The starting design is a 117-residue nanobody that sits on the surface loops of its target, a putative N-acetylmannosamine-6-phosphate 2-epimerase from Bacillota.

Target sequence: MKIEELKKGLVVSCQATSEEPMRDSSIMGRFAYAAQMGGAVGVRVNGIADILACKQMVKIPVIGIVKHVYPGYWSYITPTLRDVENVYMTGAEIIAIDATKLPKPEGKTTEELLTAVRKEFPDVLLMGDVSTLEEGLAAVELGCDLVSTTLAGYTEYTKNHEDNRIIELQAPDIQLVRELVEQVKIPVVAEGRYWDDTLAAEAFKAGAHNVVIGAGITRPQIITKKIVDNIQAYL

Starting nanobody: QLQLVESGGGLVQAGGSLRLSCTASGSTFQMGWFRQGPGKEREFVAVIMTSSGTTYYVDSVKGRFTISRDNAKNTLYLQMNSLKSEDTAVYYCAAQYDSGDGASEYWGKGTRVTVSS

This is the structural model for those sequences.
């Protein structure tokens, strides 16, 4: 069972934006292969070409998304039924969807989207990316198979407006993981701003099924910047 | 954190004009303006796609409002012409920033526009 394969393991997010030096599908496939060699139990991948490249390189589960920007909508992680269909056709084992209360393109609510997805794809494994406990509870009721803290701190209503650091370096919301684990009966994924083994250990203590790390493994320009900034404190 | 700072709001007579501006650092996918009128929910007004420059508007402002961006100054503008009393609202600048692992949204604190008849 693909979800059980993730249990107590590390998932590596293999993504690069258009402005990052590692933006290339073959490079994403090599990150996925390296993650598997290092003992990762799965990878999270954005976009059809990248998902296909990663699937050719690994045997561990691929969590697929497509980041599709719709004008005037802030929800962009697989935010329409058409986007879900496109990821589904890649053979990604799990599809992650923005399951926050944010409006979905084409005037849809999250409830309308998730209901339509389950009707069209009755057997798909769905991960609900959420930012709050209430969103997580709703995602379970609407048929998600996992709930993930991916968007905690990223939505306006969960953002720490007093933290001046770049968002990638801000602390993850471990309390949300704990609250979800206490109240939902499906696996809870700790994702978003997890940097290392220390933070991952805290998420596992909170009851996370698995932990996802992205920038701390697959964004070497950010890793380099963090080291450079920290070295300055000693000089 | 990125900061969005709006300016240019104020009191104006119906038929008049105002220009809102918003300074933002970083550029990702889209920047735009939303508004919240008295007793109403926040609504979309206009957005500009960062890389293509393509613009989108709510129907009620088409032909009257123009969104633009000065990439060199990281400044977003909303030129509001032929203002009507129903345009009275707090106007919020918003930006969608791709952080690699997810989308980050940023909102200004808003600037008030009051259109008197």

All structures and outcomes here are computed, not measured. Numbering is sequential along each chain, with no antibody scheme.

Binder Q30, F34, A94, Q96 and E105 gather around target W74, while binder V47, M49 and Y56 cover target P71. The binder's CDR3 loop also reaches target K67, Y76, Y154 and K159. Each candidate mutates the parent, the best binder so far.

Put simply, A95->F + G102->L is predicted to make the binder stick far less tightly. In the parent, the A95 backbone hydrogen-bonds to target W74, and G102 grazes target residues including L151 and Y154. The candidate cannot be placed reliably. Added bulk may crowd the loop, but neither mutation can be singled out.

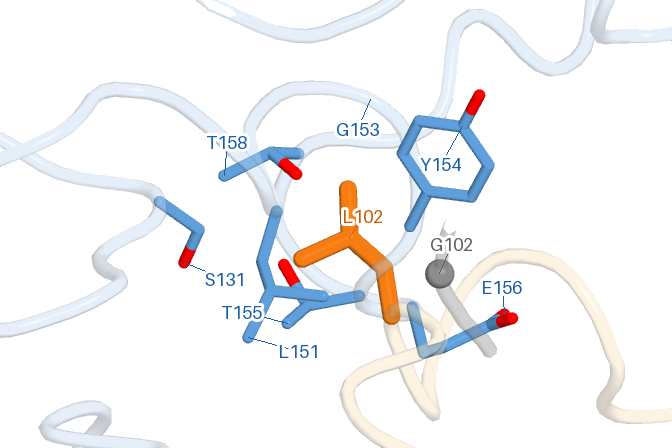
G102->L laid onto the parent's pose near target L151 and Y154, with the old side chain gray, the new one orange and target residues blue. Here and below, any dashes link polar atoms that lie close in one sampled model; the text counts only contacts that most of the models share.

Assuming the binder acquires G102->A, the modelled complex is about as stable as before. Alanine rests against target Y154, which glycine only brushes, and binder S99 gains contact with target E168. A methyl group apparently fits without adding much, so the parent stays.

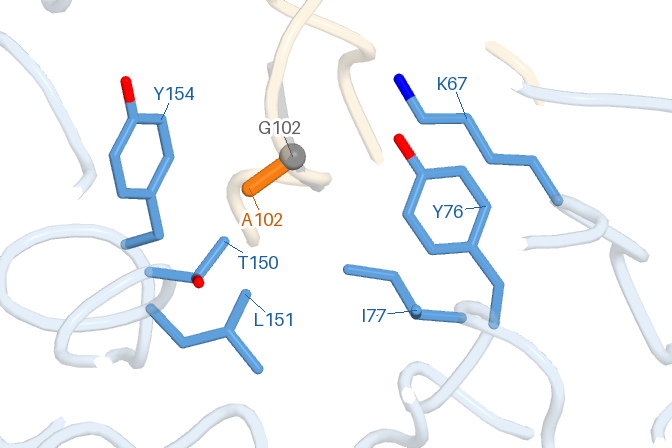
G102->A among target K67, Y76, L151 and Y154.

The Q96->S + S99->Q candidate is predicted to be a far weaker binder than the parent. Binder Q96 lies against target W74 and hydrogen-bonds to its backbone, while S99 touches target Y154 and makes a backbone hydrogen bond to target R219. No dependable pose emerges. Serine may be too short to replace glutamine, though either mutation could be responsible.

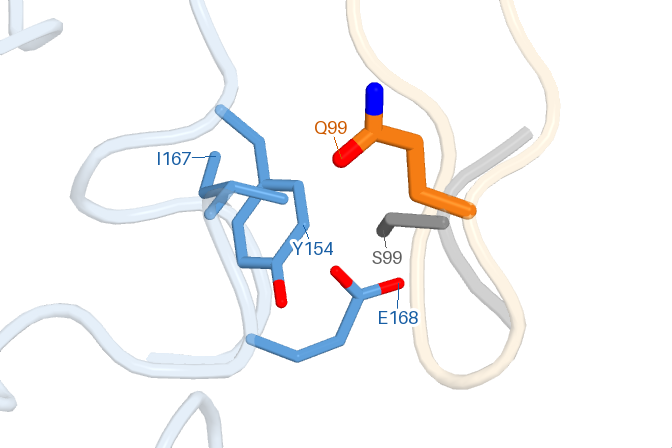
S99->Q beside target Y154, I167 and E168.

Q96->G + A103->G is expected to loosen the binder's hold. It removes the side chains that meet target W74 and Y76, respectively, and the new placement is uncertain. Glycine could keep the backbone hydrogen bond from A103 to target Y76, so lost packing or extra flexibility is a plausible cause.

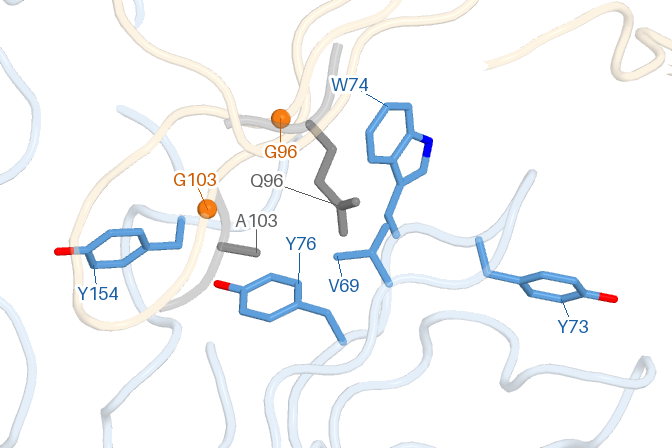
Q96->G + A103->G near target W74 and Y76.

With F29->I, the computed complex is more stable. Phenylalanine contacts target V69 and Y76; isoleucine keeps only V69, and binder D98 now settles against target Y76. The smaller, branched side chain may suit the valine while leaving room around the tyrosine. This candidate becomes the parent.

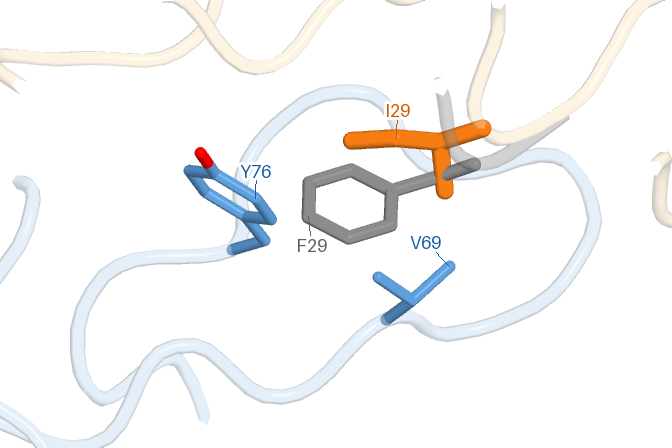
F29->I beside target V69 and Y76.

The G100->S + S104->I candidate is a weaker predicted binder than the parent. S100 keeps the backbone hydrogen bond to target K67 and adds packing and a hydrogen bond with target R219, which loses its bond to the binder's S99 backbone. I104 presses on target Y154 and I167, which serine hardly reaches. These added contacts do not explain the decline, and the mutations cannot be separated.

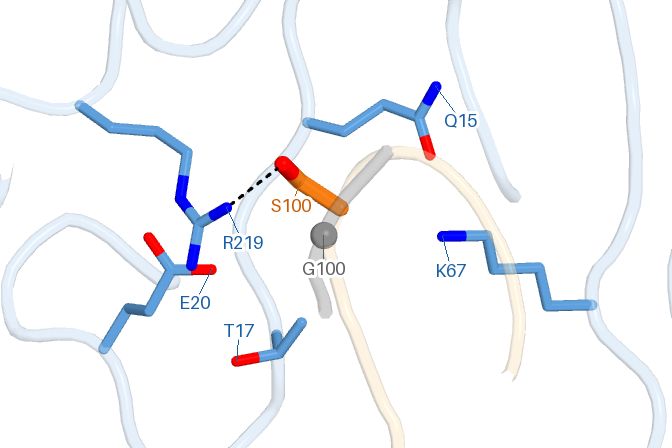
G100->S near target K67 and R219.

Put simply, D98->E leaves predicted binding about where it is. Both acids touch target T17 and hydrogen-bond to target Y76. The longer glutamate gives up Y76 packing and the salt bridge to target K67, and binder S99 loses its bond to target R219. That salt bridge therefore looks dispensable. The parent keeps D98.

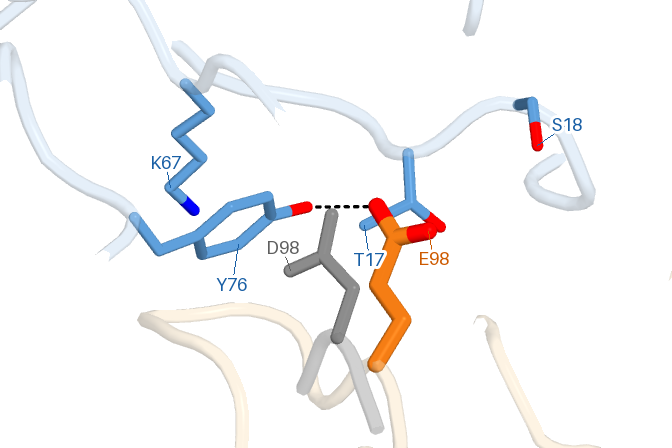
D98->E with target T17, K67 and Y76.

If the binder takes on Q96->W + Y106->Q, the modelled complex is far less stable. The mutations replace the glutamine bonded to target W74 and the aromatic ring lying along target K159. With no trustworthy pose, either loss could matter.

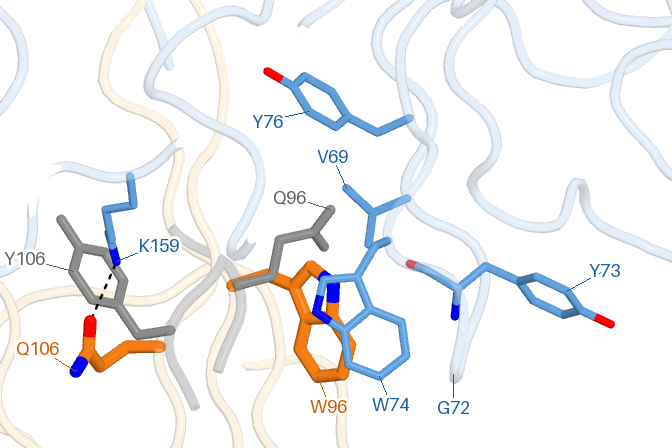
Q96->W + Y106->Q near target W74 and K159.

The Q96->V candidate is predicted to bind more weakly than the parent. Valine contacts target W74 and Y76, but its side chain cannot hydrogen-bond to the W74 backbone. Binder Q30 also loses its bonds to target Y70 and Y73, and binder D98 its bond to target Y76. New contacts, including those of binder Y97 with target I167 and E168, seem not to repay the lost polar network.

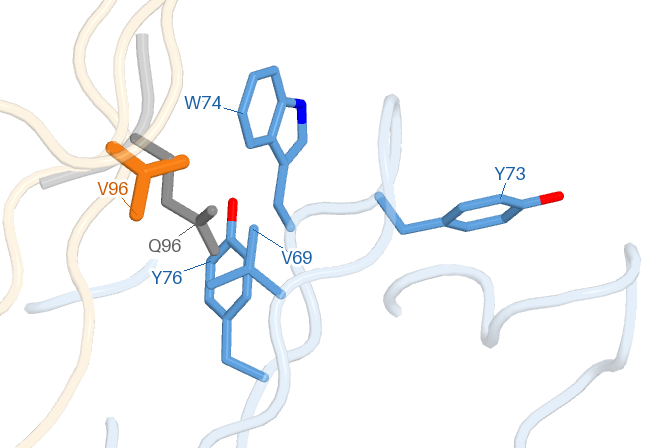
Q96->V beside target W74 and Y76.

D98->E + E105->L is computed to make the binder grip far less tightly. In the parent, E105 lies against target W74, T155 and E156, and hydrogen-bonds to target E156 and K159. The candidate has no reliable placement. Since D98->E alone changes little, suspicion falls on leucine, whose side chain cannot bond to the target's backbone.

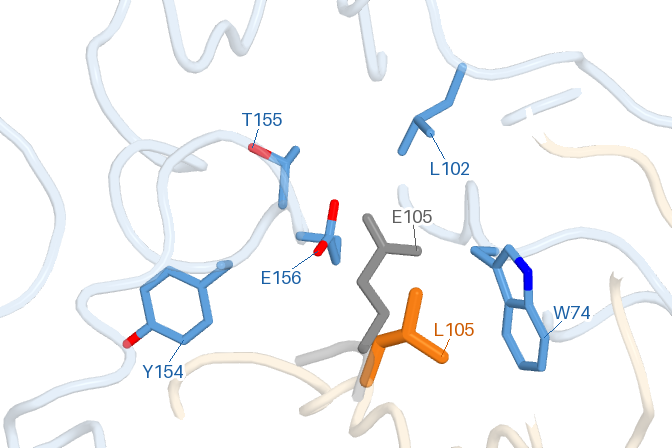
E105->L among target W74, T155 and E156.

Assuming Q30->P + S99->V, the complex is expected to be far less stable. Binder Q30 hydrogen-bonds to the backbone of target Y70, G72 and Y73, and the S99 backbone to target R219. No convincing pose remains. Proline lacks glutamine's side-chain amide, a plausible cause that this pair alone cannot establish.

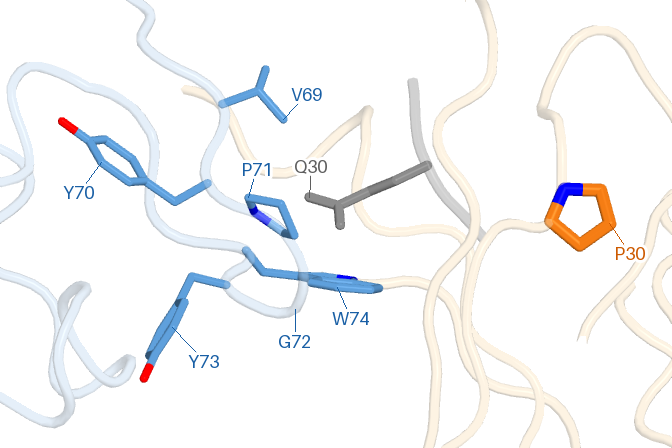
Q30->P laid onto the parent's pose near target Y70, G72 and Y73.

The Q96->W candidate is a far weaker binder in the prediction, and again its placement is unresolved. Tryptophan is thus enough to do the damage with binder Y106 intact. Its large ring probably fits poorly where glutamine reaches the backbone of target W74.

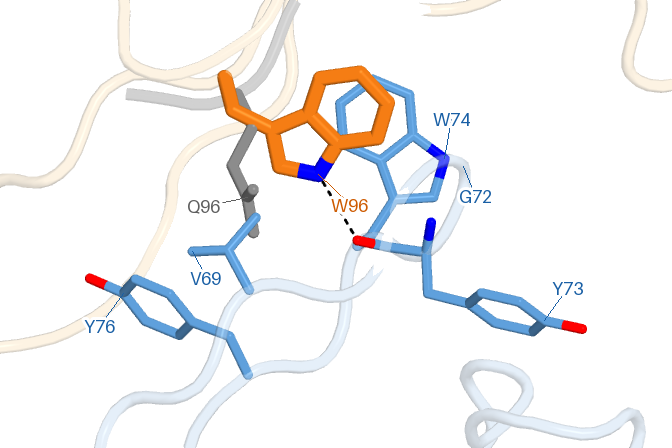
Q96->W near target Y73, W74 and Y76.

Put simply, D98->E + S104->T is predicted to make the binder stick far more tightly. Where serine makes only glancing contact, T104 hydrogen-bonds to target K159 and the target Y154 backbone, and leans on target I167. E98 gives up aspartate's contacts and only skims target T17, S18 and E19. The backbone bond to target K67 passes from binder G100 to D101, and G100 now bonds to target E168.

Threonine offers both a hydroxyl and a methyl, which may suit this mixed polar and hydrophobic patch. The neutral result for D98->E alone points toward T104, although the two may cooperate. Both are carried forward.

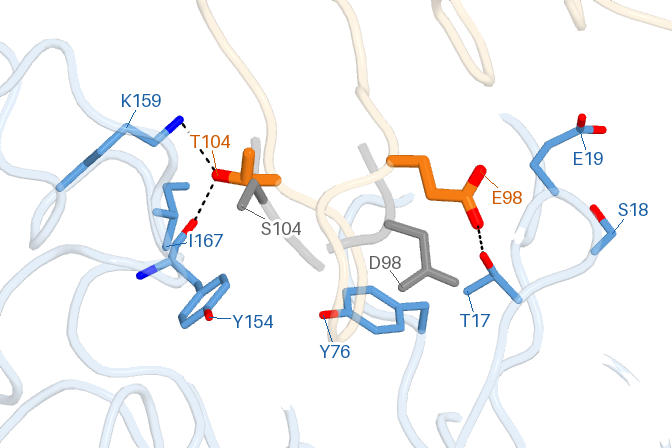
D98->E + S104->T with target T17, Y154, K159 and I167.

With I29->P, the modelled complex is far less stable. Proline still touches target V69, but the backbone bonds from binder G100 and D101 to target E168 and K67 disappear, as does the contact of binder V47 with target G72. Binder S99 bonds to K67 instead. Proline's constrained backbone may shift how the nanobody sits.

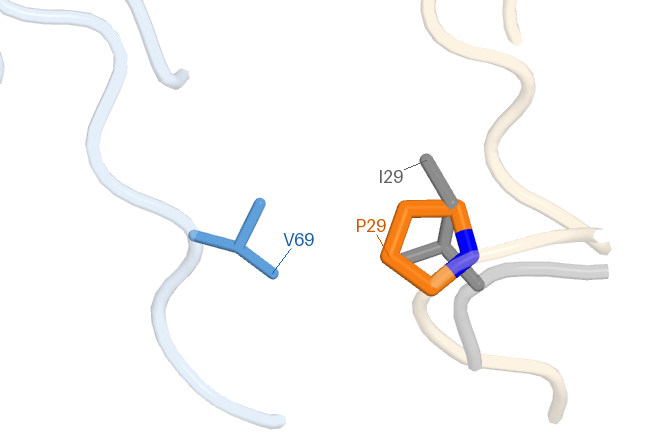
I29->P beside target V69.

The S99->V candidate is a stronger predicted binder than the parent. It trades serine's hydrogen bond to target E168 for packing against target Y154 and I167, and covering these hydrophobic side chains probably outweighs the polar loss. Binder D101 also gains contact with target Q15, while binder G100 loses its bond to E168. This candidate becomes the parent.

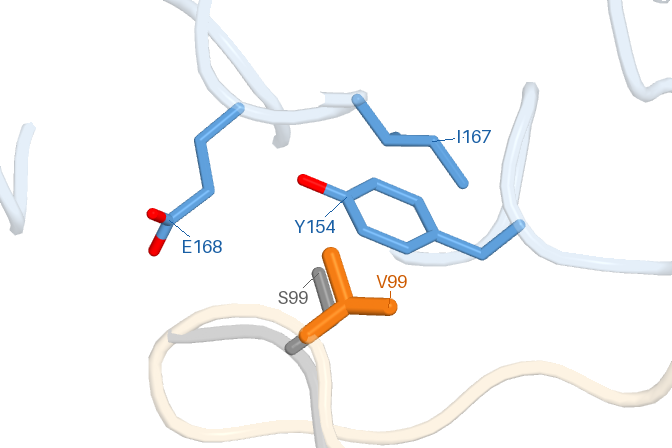
S99->V beside target Y154, I167 and E168.

Q30->P is expected to make the binder hold far less tightly. Glutamine's packing on target W74 and its bonds to the backbone of target Y70, G72 and Y73 give way to an uncertain pose. Lost hydrogen bonds, a distorted binder backbone or both may be responsible. Proline could therefore account for the earlier result with Q30->P + S99->V.

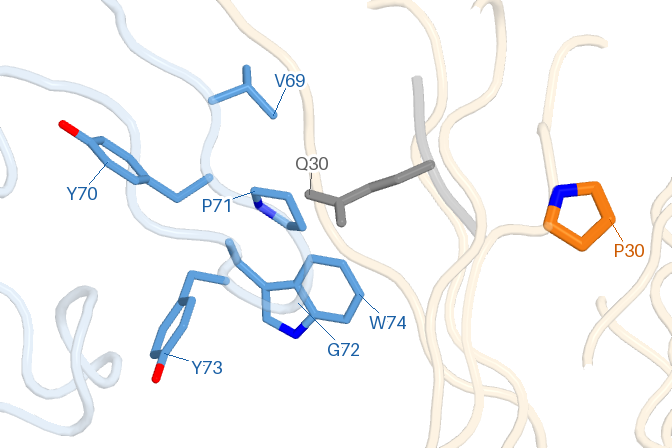
Q30->P laid onto the parent's pose near target Y70, G72, Y73 and W74.

The best design of the series carries F29->I + D98->E + S99->V + S104->T. Its predicted binding is far better than the start's, and its interface is modelled with confidence. In that model, binder E98 hydrogen-bonds to target T17, and binder D101 forms a salt bridge with target K67.

Final nanobody: QLQLVESGGGLVQAGGSLRLSCTASGSTIQMGWFRQGPGKEREFVAVIMTSSGTTYYVDSVKGRFTISRDNAKNTLYLQMNSLKSEDTAVYYCAAQYEVGDGATEYWGKGTRVTVSS

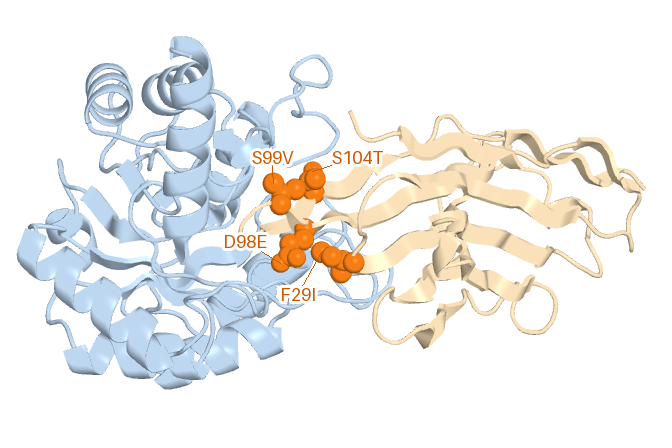
The whole final complex, with the target pale blue, the binder pale orange and side chains that differ from the start as orange spheres.

The predictions favor a binder that surrounds target W74 and hydrogen-bonds to the backbone of its loop, using glutamines at binder positions 30 and 96. They favor isoleucine over phenylalanine at 29, against target V69, and valine over serine at 99, against target Y154 and I167. On the less direct evidence of paired mutations, they also favor threonine at 104, reaching target Y154, K159 and I167, and glutamate at 105, beside target E156. Binder position 98 accepts either acid, and 102 accepts glycine or alanine.

They argue against proline at binder positions 29 or 30 and against valine or tryptophan at 96. Added bulk at 95 and 102 together, or glycines at 96 and 103 together, also fares poorly. Extra hydrophobic contact is favored only in places, and not at the cost of the hydrogen bonds that hold the target's W74 loop.